# Mutating a minibinder against a PRD domain-containing protein

The target is a PRD domain-containing protein from Eubacteriales, and this sequence may represent just one domain of it: MKNMRIKKVLNNNVVIAEDVITYASKEKGLELKELIHITLTDHIDGVLTRLKKGISLSNQLTMEISRVYDTEFQIGLYAVNLLREKIGSEVLRDEAAFVAMHFLNNRMDLIWPAQNRKYGLYSNSCMIRW

Its binding site combined a largely hydrophobic helical surface, bordered by polar and charged residues, with a strand near the C-terminus.

The starting binder had 86 residues: MEELKKEFKEKGEKVIKEVLKKLNIDEKDVEIIPISGFMLRAIKKKDGKLLFIIIHSPLENEAFLYGVPKDMAEDIAEEIKKIFGE

The predicted pose of the binder on its target:
Amino acid sequence: MKNMRIKKVLNNNVVIAEDVITYASKEKGLELKELIHITLTDHIDGVLTRLKKGISLSNQLTMEISRVYDTEFQIGLYAVNLLREKIGSEVLRDEAAFVAMHFLNNRMDLIWPAQNRKYGLYSNSCMIRW
Amino acid sequence: MEELKKEFKEKGEKVIKEVLKKLNIDEKDVEIIPISGFMLRAIKKKDGKLLFIIIHSPLENEAFLYGVPKDMAEDIAEEIKKIFGE
Repeated sequence: MKNMRIKKVLNNNVVIAEDVITYASKEKGLELKELIHITLTDHIDGVLTRLKKGISLSNQLTMEISRVYDTEFQIGLYAVNLLREKIGSEVLRDEAAFVAMHFLNNRMDLIWPAQNRKYGLYSNSCMIRW
Repeated sequence: MEELKKEFKEKGEKVIKEVLKKLNIDEKDVEIIPISGFMLRAIKKKDGKLLFIIIHSPLENEAFLYGVPKDMAEDIAEEIKKIFGE
């Protein structure tokens, strides 16, 4: 019993991250790099830590992400709603934008920076490989 | 995994400082704040305005810069390759 409580607490970020990734792949049809399991799990751990400290991070790109990358932003909102349910704390809409960035960076079919989009985020973003 | 996060924090901060240099922004006016183990943001200390975000794909040789104009990214690509290639 004690070990099950500890395992459950230690795996909250993993459970939440896997739920969000399943939603993205099954409900939104995204093809995702395996790396997203690592980066999103780490990010969710960071969100949980900040929420316990009462810290919220703003994202001035939220408006552009929601407008240009609606699918990824909806996945981010799904994650935010799941966090709100499991933690019982308010979670800012800007956290959905941070989550969406993980999905943008880990789509197998996204070509960076070859496409210049009308509404700006690609014109103000780049990917660098070495 | 903790080693990869430490490496990213150090190298990501170096990249941010090089970007600030090319923008003629004094790094003393900027605060670098981790969002997660592989995502950093740079904000102006004075008003908290977001300058840009860097994200690294650990185990891959790639990084993403948000808030940086595309033409500047080409200018800094060699600096980023140098920093992350060490």

All structures and binding changes here were computed from modelled interfaces, and none was measured. Mutations were always in the binder, and each mutant was built from and compared with the best design so far.

## Leu50Met and Ser57Lys

As I read the prediction, methionine in place of Leu50 with lysine in place of Ser57 was a large loss for binding. Leu50 had rested against target Gln60 and Leu61, while Ser57 only grazed target Leu35. The mutant could not be placed reliably, so the cause was unclear, and the starting design stayed.

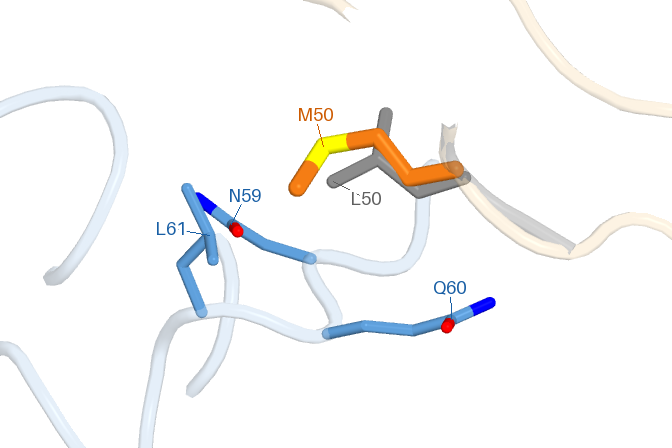
Leu50Met on the earlier pose, with the old side chain gray, the new one orange, and target Asn59, Gln60 and Leu61 blue. In every panel, a dashed line is a polar contact in that particular model; the text goes by what most predictions agree on, which may be fewer bonds.

## Ala63Ile and Leu65Ala

With isoleucine in place of Ala63 and alanine in place of Leu65, binding was predicted to weaken sharply, and no dependable pose emerged. These residues of the binder's fourth strand had made backbone hydrogen bonds with target Ile128 and Cys126, respectively. Enlarging one side chain and shrinking the other may have spoiled the packing around this strand pairing.

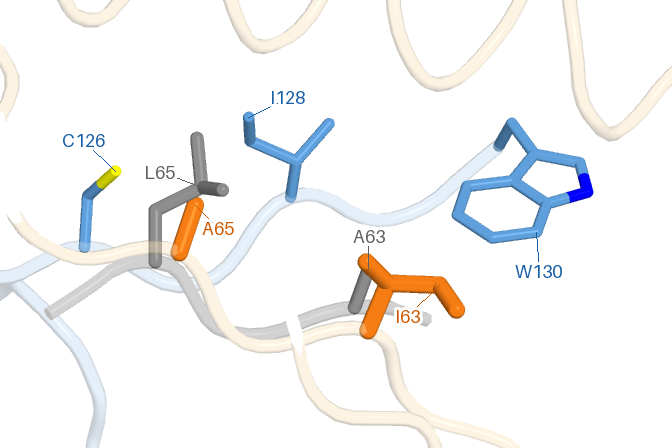
Ala63Ile and Leu65Ala on the earlier pose, beside target Cys126, Ile128 and Trp130.

## Ile76Ala and Ile80Met

In the mutant with alanine in place of Ile76 and methionine in place of Ile80, predicted recognition was much poorer, with an uncertain pose. On the binder's second helix, Ile80 had leaned on target Ile128 and Trp130. Ile76 had no lasting target contact, but may have supported the fold.

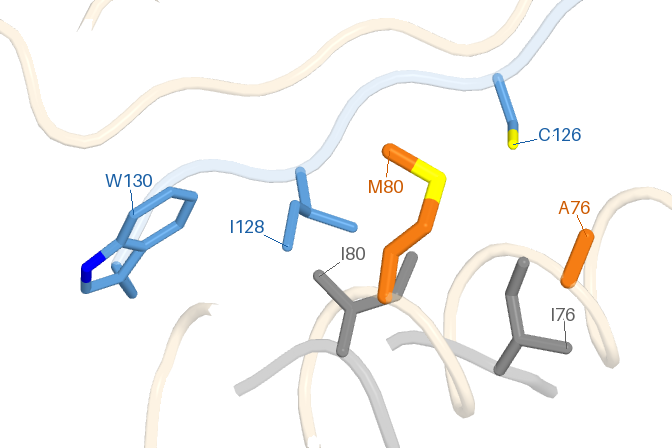
Ile76Ala and Ile80Met near target Cys126, Ile128 and Trp130.

## Phe64Leu and Tyr66Phe

Leucine in place of Phe64 with phenylalanine in place of Tyr66 was a predicted gain for binding, and both were carried forward. Position 64 exchanged target Trp112 for Leu104, keeping Asn105 and Met127. Position 66 lost its Trp112 contact and its hydrogen bond to target Asn105, kept Met101 and Ser125, and reached target Ile65 and Leu104. A ring without a hydroxyl plausibly suited these hydrophobic neighbours, though either mutation could have been responsible.

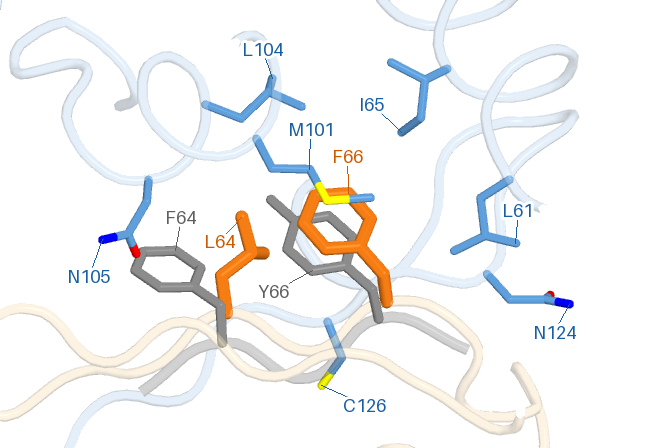
Phe64Leu and Tyr66Phe among target residues including Ile65, Met101, Leu104 and Asn105.

## Ile35Trp, Asn61Phe and Lys81Leu

When the binder received tryptophan in place of Ile35, phenylalanine in place of Asn61 and leucine in place of Lys81, modelled binding weakened greatly and the pose became unreliable. Ile35, on the first strand, had nestled against target Leu57 and Phe98, where tryptophan may have been too bulky. Loop residue Asn61 had hydrogen-bonded to target Trp130, which a phenylalanine side chain cannot do. Lys81 had hardly met the target.

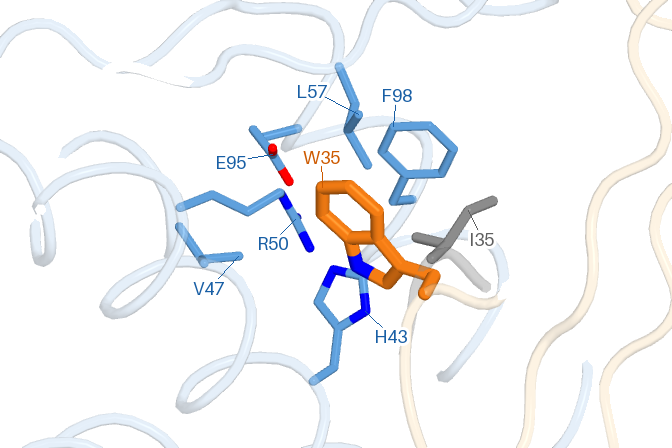
Ile35Trp on the earlier pose, near target Arg50, Leu57 and Phe98.

## Arg41Gln, Leu64Ala and Ile76Val

With glutamine in place of Arg41, alanine in place of Leu64 and valine in place of Ile76, predicted recognition was better, and all three were kept. Gln41, on the second strand, preserved the hydrogen bond to the backbone of target Ser58 but left Leu57. Ala64 retained only target Met127, and Val76 made no stable contact. These losses did not explain the improvement, though a smaller residue 64 may have let the strands settle together.

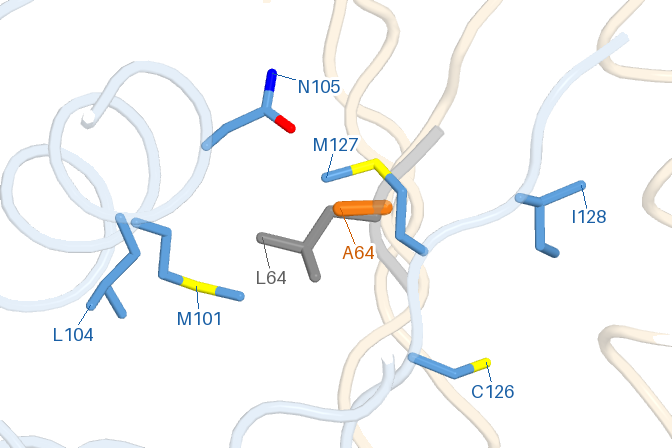
Leu64Ala beside target Leu104, Asn105 and Met127.

## Ser36His and Gln41Asn

By my reading of the model, histidine in place of Ser36 with asparagine in place of Gln41 was a major loss for binding. Ser36 had touched target His43, whereas histidine bonded to it through the backbone and reached Asp42 and Gly46. Meanwhile, binder Ile35 lost its backbone bond to target Arg50. Asn41 lost the bond to target Ser58, perhaps because it was one carbon shorter.

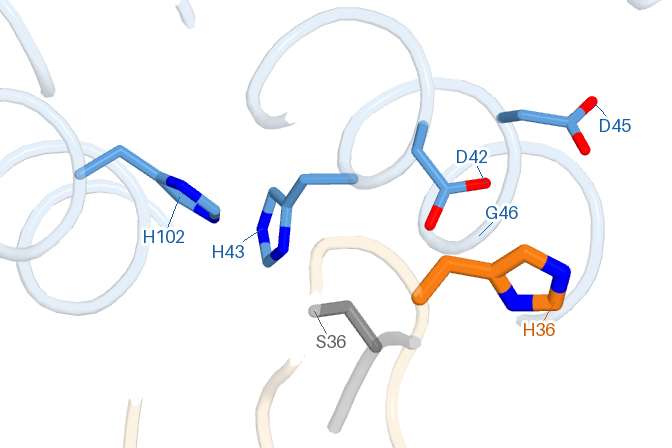
Ser36His near target Asp42, His43 and Gly46.

## Ile35Phe, Ala64Leu and Phe84Arg

Given phenylalanine in place of Ile35, leucine in place of Ala64 and arginine in place of Phe84, the binder was expected to bind far more weakly, and its pose shifted. Phe35 kept the old contacts and Leu64 touched more of the target, but Arg84, on the second helix, abandoned target Trp130. Since leucine had served at position 64 before, the lost aromatic packing or the larger residue 35 seemed likelier causes.

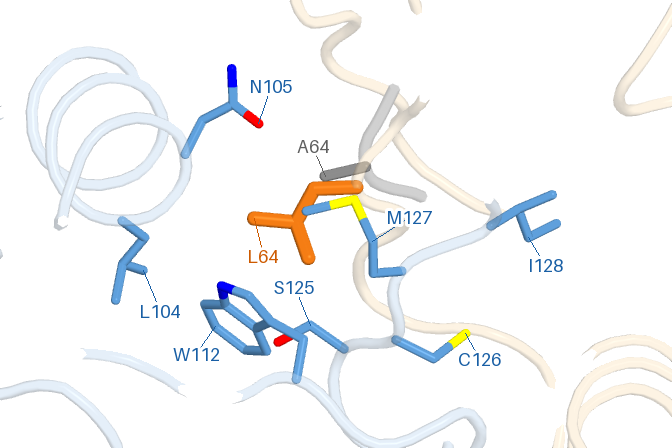
Ala64Leu among target Leu104, Asn105, Trp112, Ser125 and Met127.

## Leu23Arg and Asp71Glu

In the mutant with arginine in place of Leu23 and glutamate in place of Asp71, computed recognition was better, and it became the best design so far. Neither helical position held a steady target contact before or after, so any effect was probably indirect. Elsewhere, binder Asn61 regained a hydrogen bond to target Trp130, binder Phe66 met target Trp112, and binder Val68 paired with the backbone of target Asn124.

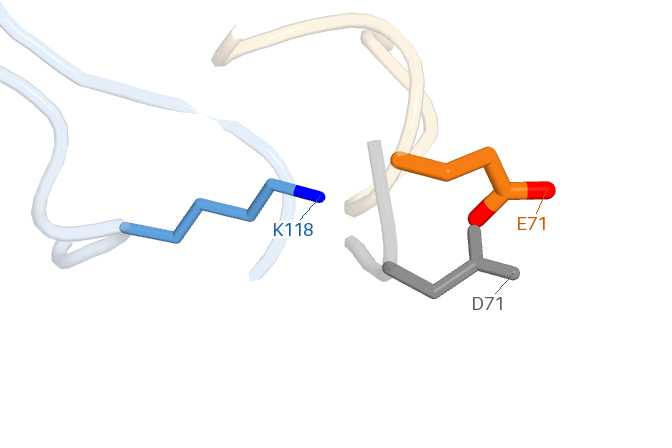
Asp71Glu near target Lys118, with the old binder laid onto the new pose.

## Lys49Arg and Glu71Tyr

Arginine in place of Lys49 with tyrosine in place of Glu71 was a predicted non-event for binding, and neither was kept. Loop position 49 stayed positive and still only brushed target Gln60, while position 71 remained disengaged.

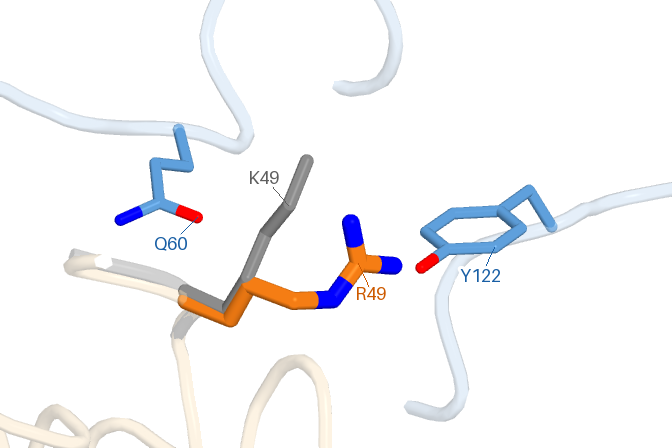
Lys49Arg near target Gln60 and Tyr122.

## Met1Trp and Val76Ala

With tryptophan in place of Met1 and alanine in place of Val76, binding was predicted to weaken. The N-terminal tryptophan lay against target Ile38, just as methionine had, and Ala76 lost valine's faint contact with target Ile128. Both mutants carrying Ala76 had now fared poorly, hinting that the helix needed some hydrophobic bulk there.

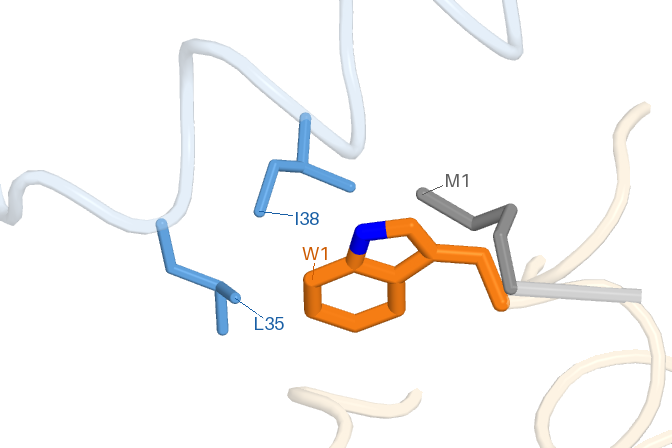
Met1Trp beside target Leu35 and Ile38.

## Ile53Ala and Ala77Asp

In the mutant with alanine in place of Ile53 and aspartate in place of Ala77, modelled recognition was far poorer. Position 53, on the third strand, nearly lost hold of target Met101, as did position 77, on the second helix, of target Ile128. One mutation removed hydrophobic surface and the other put a charge beside it, so both may have hurt.

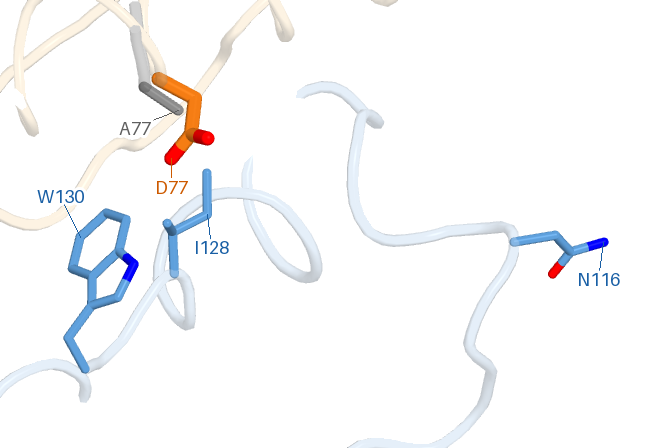
Ala77Asp near target Asn116, Ile128 and Trp130.

## Gln41Met and Glu62Met

As I read the prediction, methionine in place of both Gln41 and Glu62 made little difference to binding, and the mutant was set aside. Met41 traded the bond to target Ser58 for packing against Phe98. Met62, on the fourth strand, gave up salt bridges to target Lys33 and Arg129 but still lay against Met127 and Arg129. Either the polar contacts were dispensable or the new packing offset their loss.

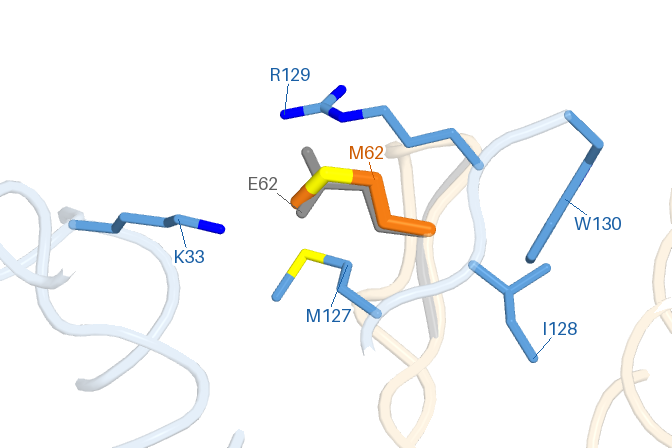
Glu62Met beside target Lys33, Met127 and Arg129.

## Glu62Gln and Pro69Phe

With glutamine in place of Glu62 and phenylalanine in place of Pro69, computed binding fell steeply and the binder adopted a different pose. Gln62 lacked the salt bridges and touched target Cys126 instead. Loop position 69, previously disengaged, now met target Met101 and Asn105. Because an uncharged residue 62 had just been tolerated, I suspected the exchange of rigid proline for a large ring.

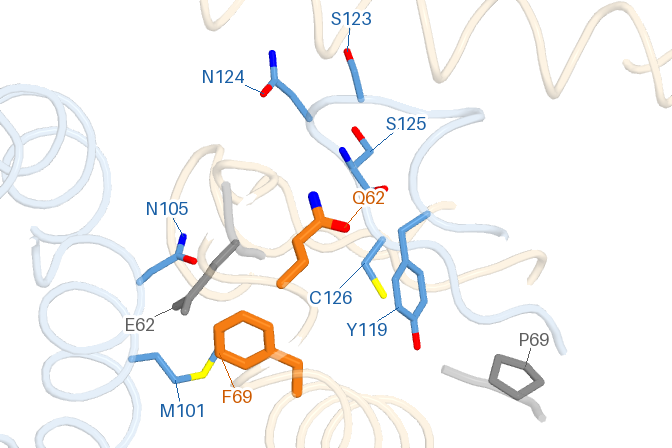
Glu62Gln and Pro69Phe near target Met101, Asn105 and Cys126, with the old binder laid onto the new pose.

## Gln41Arg and Ile43Met

With arginine in place of Gln41 and methionine in place of Ile43, predicted recognition was intact but no better, so neither was adopted. Arg41 kept the bond to target Ser58 and added one to Gln60, which position 43 still only skimmed. Binder Leu50, however, lost its backbone bond to that glutamine. The result suggested that Gln41 had contributed little to the earlier gain.

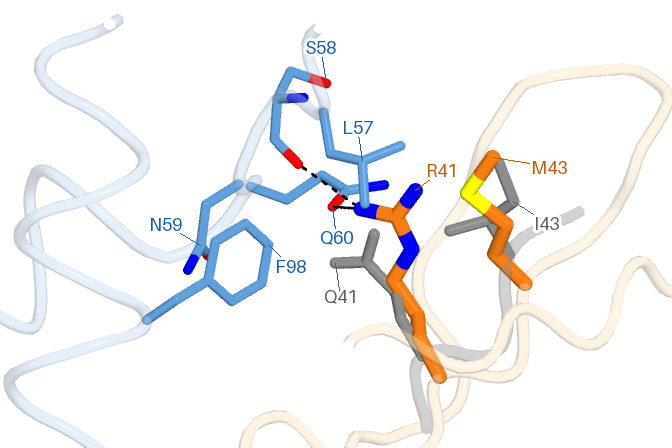
Gln41Arg and Ile43Met near target Leu57, Ser58 and Gln60.

## Ile33Asn, Leu50Lys and Glu62Arg

Asparagine in place of Ile33, lysine in place of Leu50 and arginine in place of Glu62 amounted to a predicted loss for binding. Asn33, on the first strand, let go of target Leu57, and Lys50 lost target Leu61 and the backbone bond to Gln60. Arg62 found hydrogen bonds to target Asn105 but brought positive charge close to Lys33 and Arg129. Lost packing and repulsion could both have contributed.

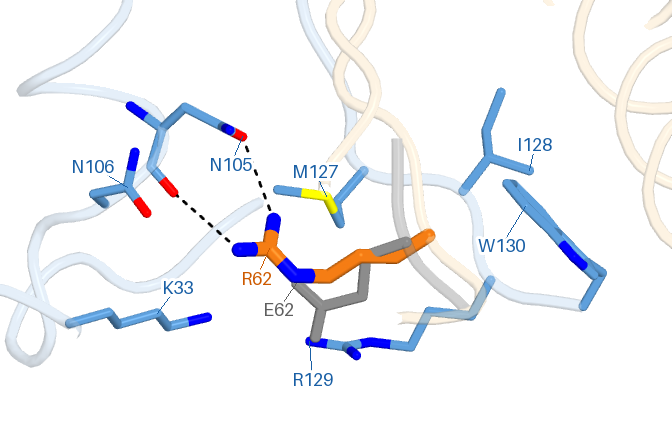
Glu62Arg among target Lys33, Asn105, Met127 and Arg129.

## Leu65Ser and Phe84Val

When the binder carried serine in place of Leu65 and valine in place of Phe84, binding was predicted to weaken drastically, with no trustworthy pose. Leu65 had covered target Cys126 and Ile128, and Phe84 had rested on target Trp130. The smaller side chains probably left this hydrophobic face underfilled.

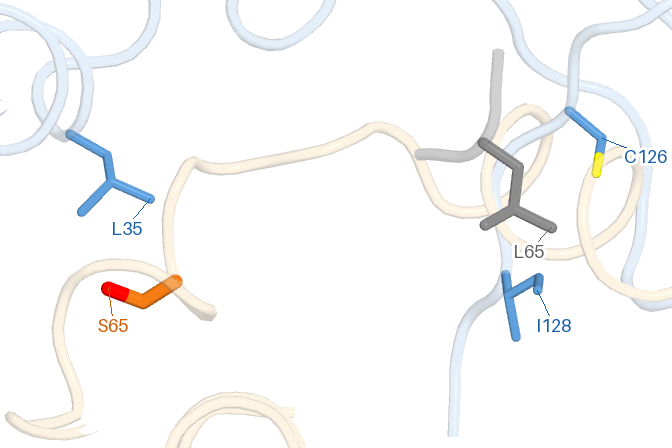
Leu65Ser on the earlier pose, near target Leu35, Cys126 and Ile128.

## Asn61Gln, Gly67Leu and Lys70Gln

In the mutant with glutamine in place of Asn61, leucine in place of Gly67 and glutamine in place of Lys70, predicted recognition was much poorer and the placement uncertain. Asn61 and Gly67 had secured opposite ends of the paired strand, at target Trp130 and Asn124, while Lys70 had no regular partner. A longer amide may have misaligned one end, or leucine crowded the other.

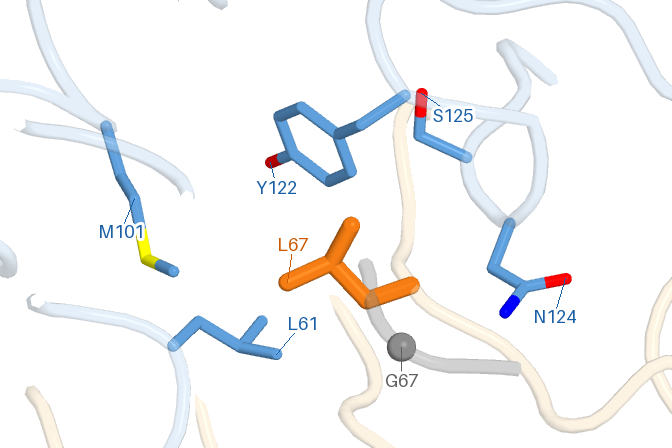
Gly67Leu on the earlier pose, near target Leu61, Met101, Tyr122 and Asn124.

## Lys49Ser and Glu62Met

By my reading of the model, serine in place of Lys49 with methionine in place of Glu62 was a large loss for binding. Ser49 still only grazed target Gln60, and Met62 again kept its packing without the salt bridges. Farther away, binder Lys5 and Gly37 lost their bonds to target Asp42. Met62 had been tolerated alongside Met41, so Ser49 or the combination may have been responsible, though the local contacts did not show why.

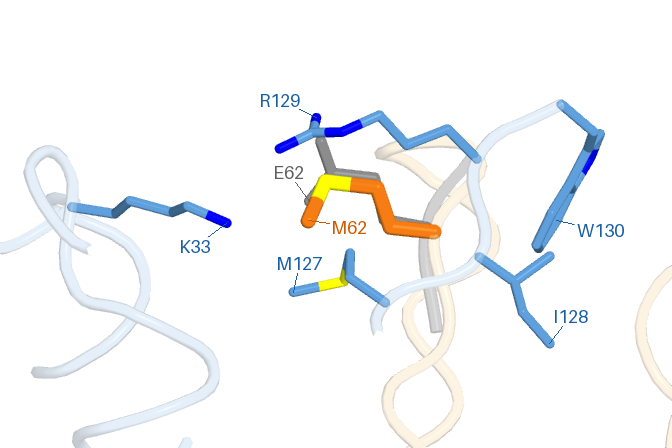
Glu62Met near target Lys33, Met127 and Arg129.

## The resulting design

The best design overall arose with arginine in place of Leu23 and glutamate in place of Asp71, and it also carried Gln41, Ala64, Phe66 and Val76. It had a confidently modelled interface and was predicted to bind far better than the starting design.

Its sequence was: MEELKKEFKEKGEKVIKEVLKKRNIDEKDVEIIPISGFMLQAIKKKDGKLLFIIIHSPLENEAALFGVPKEMAEDVAEEIKKIFGE

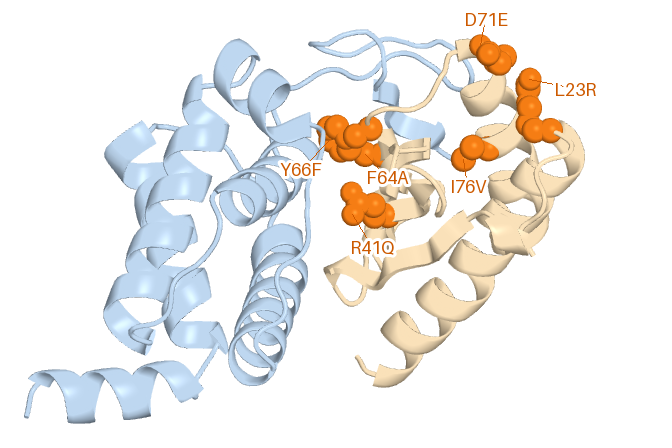
The final complex, with the target pale blue, the binder pale orange and side chains that differ from the start as orange spheres.

## What this target wants from a binder

The predictions favored a binder strand paired with target residues 124 to 130, with binder Asn61 and Gly67 at its ends. They favored hydrophobic cover for target Cys126, Ile128 and Trp130 from binder Ala63, Leu65, Ala77, Ile80 and Phe84. Toward the target's helices, they favored a small residue at binder position 64 and phenylalanine at 66.

The preferred design also set hydrophobic binder residues 33, 35, 50 and 53 against target Leu57, Phe98, Leu61 and Met101, and kept binder Lys5 and Gly37 bonded to target Asp42. Glutamate at binder position 62 complemented target Lys33 and Arg129 without being indispensable, while position 41 accepted several long side chains.

The predictions argued against shrinking the hydrophobic anchors or Val76, putting charges on the hydrophobic patches, enlarging Ile35, Ser36 or Gly67, replacing Pro69 with a large ring, or making position 62 positive. Every mutant combined mutations, so each of these preferences remains an inference.